An arginine reaches out from a helix beside an exposed strand, on a surface that mixes charged and greasy side chains. It belongs to the target, a Microlunatus protein of the Asp23 family, or possibly one domain of that protein. No binding measurements enter here; every structure and effect is a prediction.

Target sequence: MSATHAELRAATDDLRDRLAEATVAVDGVVRLEPTLRNALRRLQAGTTVLAGGQVARSAADGIELHRRVAVVDVVDVHVDLAVSPVRPASATARDVRAALTRVLRESGLEPGRLAVAVLSVER

Starting minibinder sequence: SIDLKDLFGENDQDFKIIFEFDKDGNLIAVEIYDKDDPDEYLLKIYKDKDGNIKVKRNPRFAELPEKIRKKLYEVALKIILENQ

Each round mutates the current lead, initially this starting design. Mutated residues always belong to the binder.

Would you keep or drop a variant with S1N and F21L? Ser1, at the binder's tip, grazes the target's Pro88. Phe21, on the first strand, rests against the target's helix at Ala93, Arg94 and Arg97.

Prediction: Drop it; binding suffers badly. No reliable complex emerges. Leucine may cover the helix less well than a ring, though S1N could contribute.

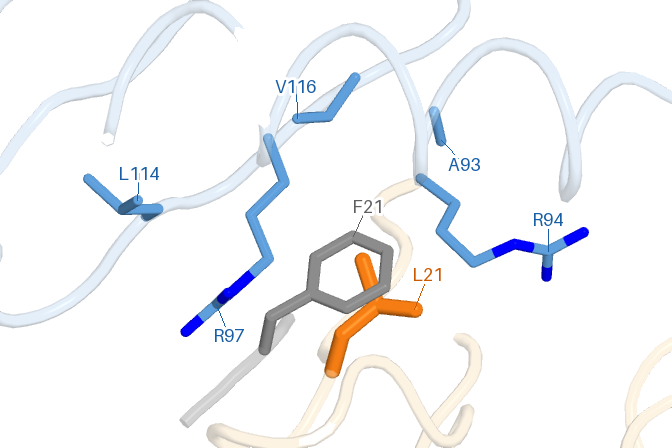
F21L near target Ala93, Arg94 and Arg97, with the old side chain gray, the new one orange and target residues blue. The close-ups each come from a single predicted structure, whose polar contacts are dashed; the text follows the consensus of the predictions, so the two can differ.

Would F21W with K35E make a stronger or weaker candidate? Phe21 lies on the target's helix, while loop residue Lys35 touches target Leu119 and hydrogen-bonds to its backbone.

Prediction: Neither; it seems equivalent, so the lead stays. Trp21 keeps the helix contacts and adds target Val116, but Glu35 loses hold. A gain and a loss may cancel.

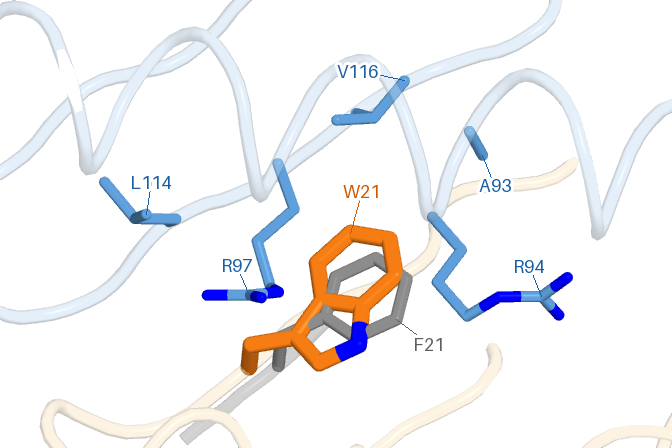
F21W with target Ala93, Arg94, Arg97 and Val116.

Weaker or stronger: the binder with F8S and F21M? Phe8, on the first helix, covers the target from Val118 to Val121, and Phe21 covers its helix.

Prediction: Much weaker. The binder finds no dependable placement, perhaps because two broad nonpolar contacts shrink at once.

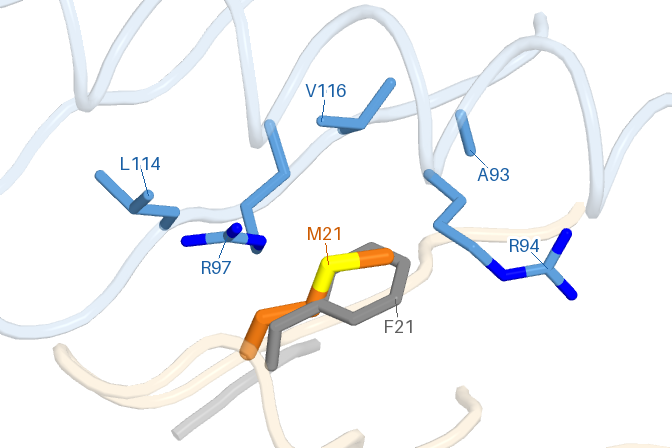
F21M beside target Ala93, Arg94 and Arg97.

Should I expect G9E and I17V to leave binding intact or change it? Gly9, on the first helix, makes no lasting contact. Ile17, on the first strand, pairs its backbone with target Val118.

Prediction: Change it, for the better; this becomes the current lead. Val17 keeps the pairing, Glu9 stays unengaged, and binder Glu31 gains a salt bridge to target Arg113. The mutated residues' contacts don't explain the gain.

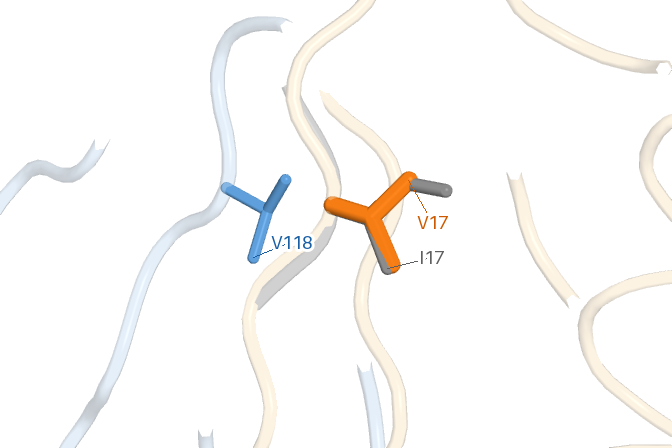
I17V opposite target Val118.

How does S1V with F19N stack up against the current lead? Ser1 brushes target Pro88. Phe19, on the first strand, nestles among target Ala89, Ser90, Ala93 and Val118, pairing its backbone with Val116.

Prediction: Far behind it. Val1 is unengaged. Asn19 hydrogen-bonds to Val116 but keeps only Ala93 of the packing partners, suggesting that a polar group poorly replaces nonpolar bulk here.

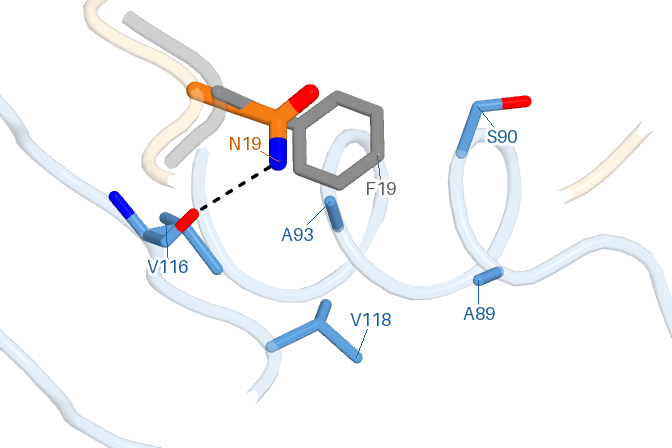
F19N among target Ala89, Ser90, Ala93, Val116 and Val118.

Keep or drop F21N with N83D? Phe21 spans the target's helix, and Asn83, near the binder's end, hydrogen-bonds to target Arg94.

Prediction: Drop it; binding falls sharply. Asp83 forms a salt bridge with Arg94 and Asn21 hydrogen-bonds to Arg97, but position 21 stops packing against Ala93 and Arg94. Exposed polar bonds apparently cannot repay the ring's loss.

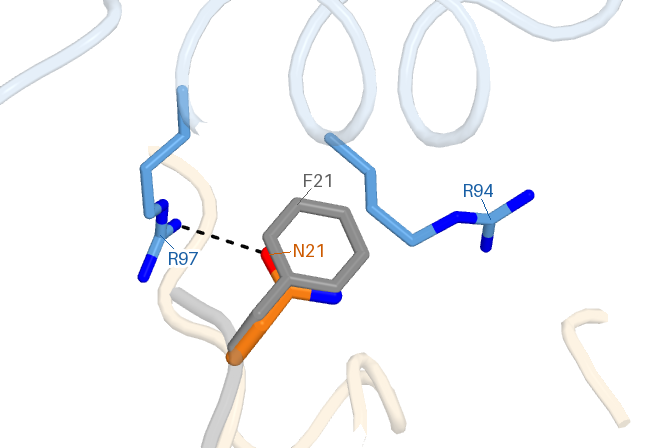
F21N with target Arg94 and Arg97, the old binder laid onto the new pose.

Is a variant with D3S and V17I a stronger or weaker candidate? Asp3, just before the first helix, touches target Pro88 and hydrogen-bonds to Ala89 and Ser90. Val17 pairs with target Val118.

Prediction: Weaker, it seems. Ile17 retains the pairing, while Ser3 lets go. Losing an acid at the start of the target's helix may cost something, as may restoring isoleucine.

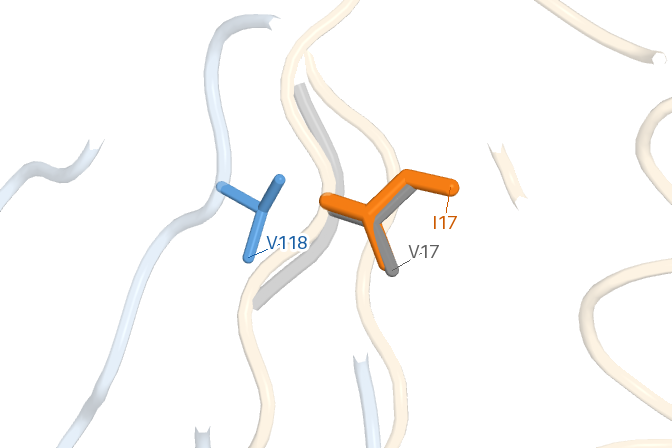
V17I across from target Val118.

Weaker or stronger: F21L with L27I? Phe21 sits on the target's helix, where loop residue Leu27 just reaches Arg94.

Prediction: Weaker. Ile27 meets target Ser90, and Leu21 reaches Val116 but leaves Ala93. Again, leucine may be an incomplete substitute for a flat ring.

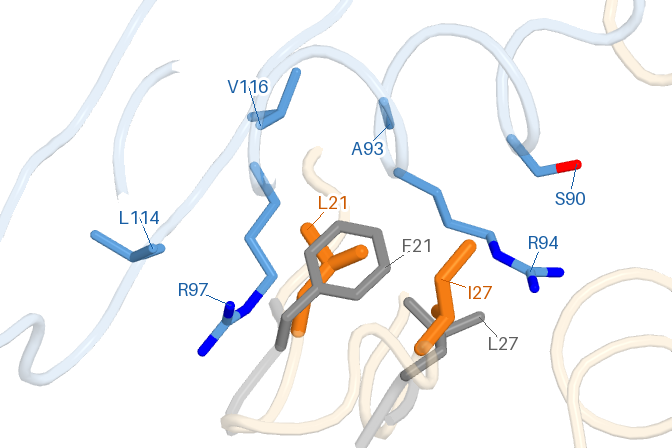
F21L and L27I with target Ser90, Ala93, Arg94 and Val116.

Do V17A and I18V leave binding intact or change it? Val17 pairs with target Val118, and neighboring Ile18 lies over target His78, Ala115 and Ala117.

Prediction: They change it, for the worse. The pairing survives, but Val18 reaches only Ala117. Reduced coverage and alanine's weaker preference for strands could both matter.

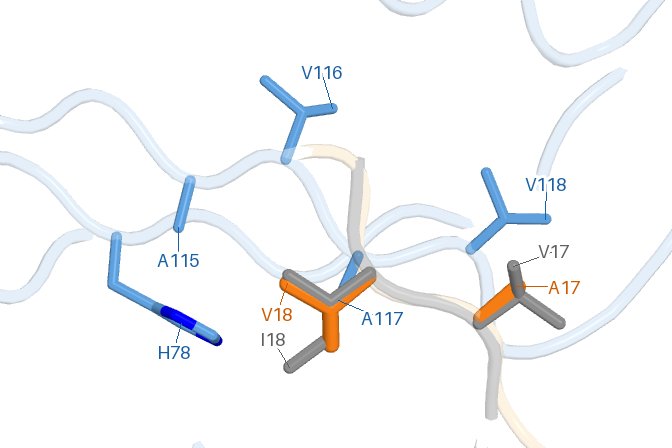
I18V and V17A with target His78, Ala115, Ala117 and Val118.

Where do K5I and F21A stand against the current lead? Lys5, on the first helix, skims target Val121, while Phe21 contacts target Ala93, Arg94 and Arg97.

Prediction: Behind it. Ile5 settles against target Pro85 and Val121, but Ala21 packs only against Arg97. The missing ring probably outweighs the added contact.

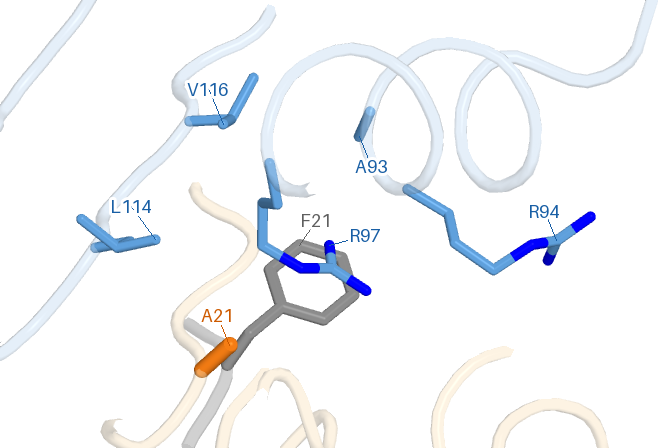
F21A facing target Ala93, Arg94 and Arg97.

Would you keep or drop E20Q with F21Q? Glu20, on the first strand, forms a salt bridge with target Arg113, and Phe21 leans on the target's helix.

Prediction: Drop it; binding suffers greatly. Gln20 disengages, and Gln21 hydrogen-bonds to Arg97 but leaves Ala93. Losing both charge pairing and aromatic surface is the likely cause.

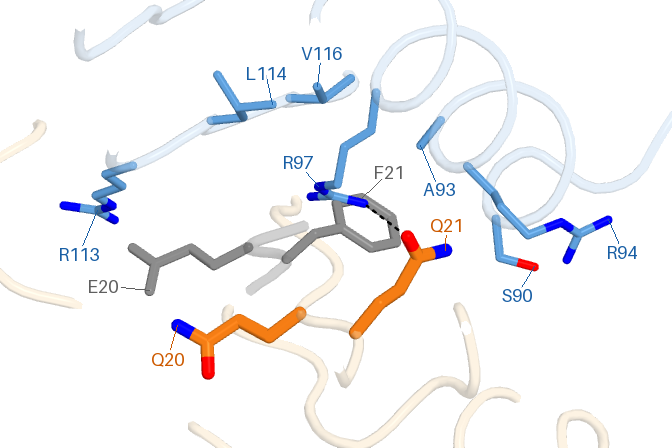
F21Q and E20Q with target Ala93, Arg97 and Arg113.

Would V17A with E31L be a stronger or weaker candidate? Val17 pairs with target Val118, and Glu31, on the second strand, bridges to target Arg113.

Prediction: Weaker, it seems. Ala17 still pairs, but Leu31 has no lasting partner. The lost charge may matter, though both Ala17 variants fall behind, so the strand is also suspect.

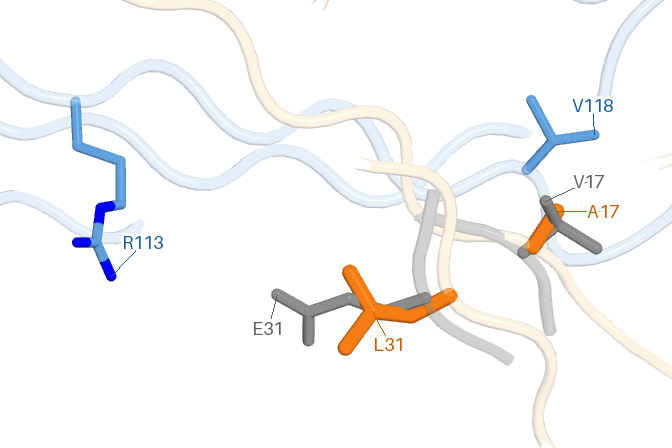
V17A and E31L with target Arg113 and Val118.

Weaker or stronger: the binder with L4F and F19G? Leu4, on the first helix, touches target Ala89 and Val118, as does Phe19.

Prediction: Far weaker. No credible complex forms. Glycine probably leaves a cavity and loosens the strand, and the bulkier Phe4 may add strain.

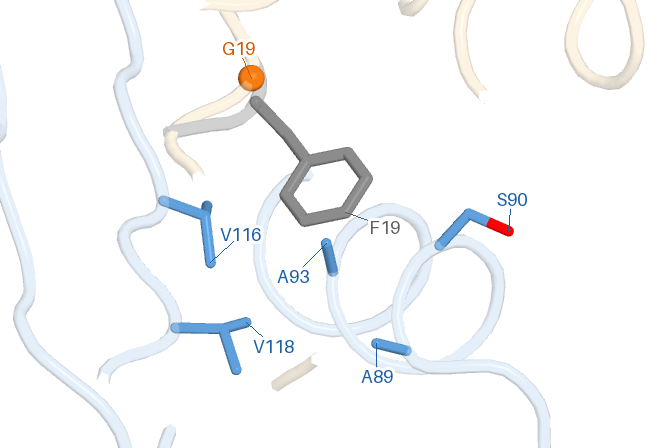
F19G near target Ala89, Ala93 and Val118, the variant laid onto the earlier design's pose.

Should I expect K5N and K16Y to preserve binding or change it? Lys5 grazes target Val121. Lys16, on the first strand, bridges to target Asp80 and touches Leu119.

Prediction: Change it, for the better, making this the current lead. Asn5 brushes Pro85 and Val121, while Tyr16 keeps Leu119 without the salt bridge. A ring may suit that leucine, and shedding two positive charges may suit this arginine-rich site.

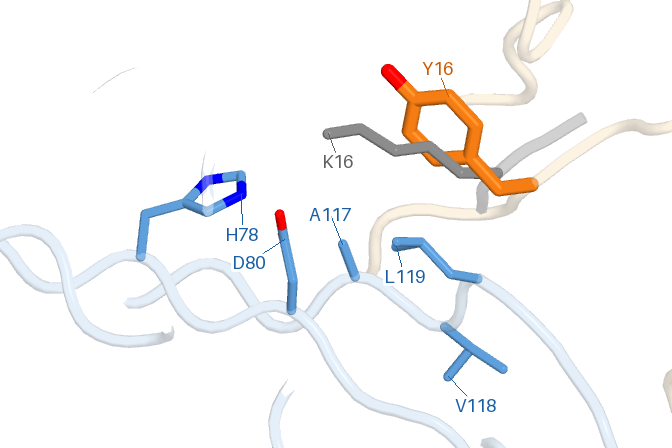
K16Y beside target Asp80 and Leu119.

How does Y16W with F19L compare with the current lead? Tyr16 rests on target Leu119, and Phe19 sits between the target's helix and strand.

Prediction: Roughly level, so the lead stays. Trp16 keeps Leu119. Leu19 retains its backbone pairing but packs only against target Ser90, while binder Asn5 gains hydrogen bonds. Leucine may preserve enough nonpolar bulk, or other gains may compensate.

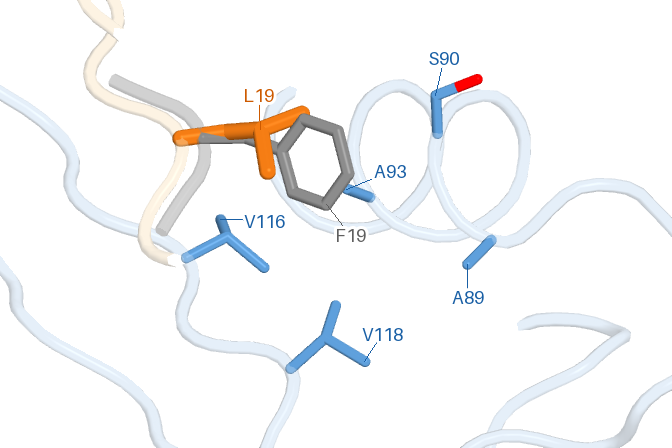
F19L with target Ser90, Ala93, Val116 and Val118.

Keep or drop E20D with F21L? Glu20 bridges to target Arg113, and Phe21 lies along the target's helix.

Prediction: Drop it; binding suffers. Asp20 only grazes Arg113, probably being too short for the bridge. Leu21 keeps Ala93 and Arg97 but loses Arg94 and the backbone bond to target Leu114.

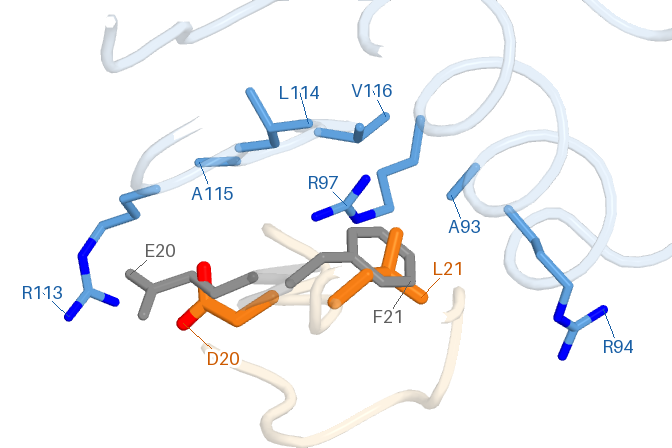
F21L and E20D with target Arg94, Arg113 and Leu114.

Are F8L and F21W the makings of a stronger or weaker candidate? Phe8 touches target Leu119, Ser120 and Val121, and Phe21 touches Ala93, Arg94 and Arg97.

Prediction: Stronger, it seems, and this becomes the current lead. Leu8 fits against Val118 and Val121, while Trp21 adds Val116. Binder Asn5 gains hydrogen bonds as Asp3 loses its own. The larger ring plausibly helps, but it was level alongside K35E, so neither mutation earns sole credit.

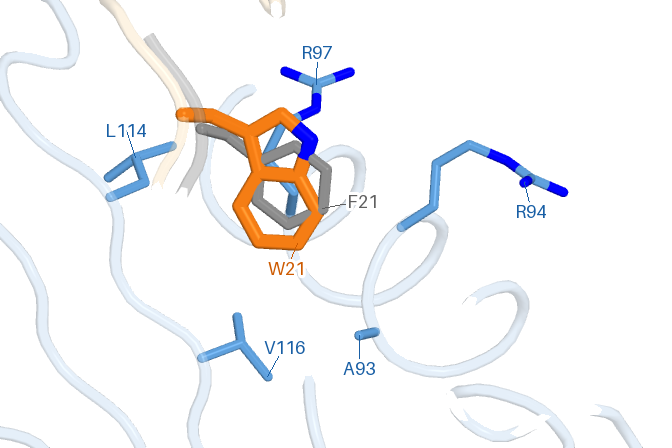
F21W against target Ala93, Arg94, Arg97 and Val116.

Weaker or stronger: E9D with D22G? Glu9 now touches target Val121, and loop residue Asp22 skims target Gly112.

Prediction: Neither, so the lead stays. Asp9 forms a salt bridge with target Arg123, and Gly22 still skims Gly112. A bridge at the target's very end may be too exposed to add much.

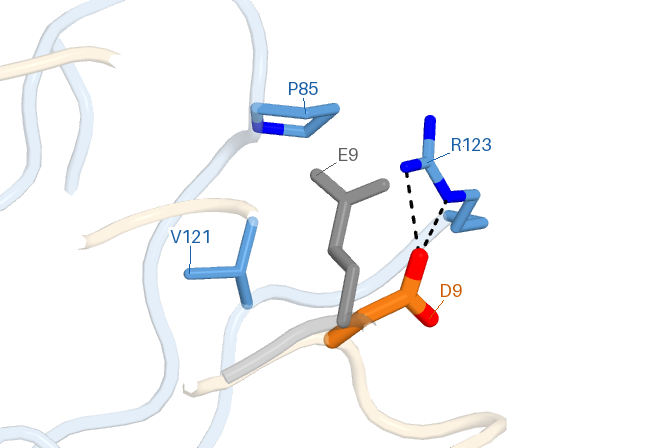
E9D with target Pro85, Val121 and Arg123.

The best design overall carries K5N, F8L, G9E, K16Y, I17V and F21W. It has a confidently modelled interface and is predicted to bind far better than the start.

Final sequence: SIDLNDLLEENDQDFYVIFEWDKDGNLIAVEIYDKDDPDEYLLKIYKDKDGNIKVKRNPRFAELPEKIRKKLYEVALKIILENQ

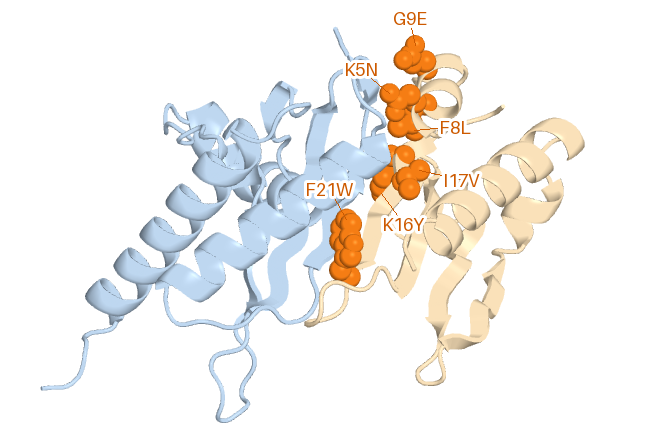
The final complex, with the target pale blue, the binder pale orange and side chains that differ from the start as orange spheres.

What does this target want? The predictions favor a binder strand whose positions 17, 19 and 21 pair with the backbone of target Val118, Val116 and Leu114. Position 21 does best with a large aromatic against the target's Ala93 and two helix arginines. Position 19 needs nonpolar bulk, with phenylalanine retained and leucine tolerated alongside Y16W.

Around that core, the favored binder has Val17, Ile18, an aromatic at 16 over target Leu119, and Glu20 reaching target Arg113. Its first helix supplies nonpolar Leu4 and Leu8, with Asn5 bonding to the target's backbone. Because mutations came in pairs, these individual preferences remain inferences. The predictions argue against small or polar residues at 19 and 21, against shortening or neutralizing Glu20, and against trading nonpolar coverage for exposed polar bonds.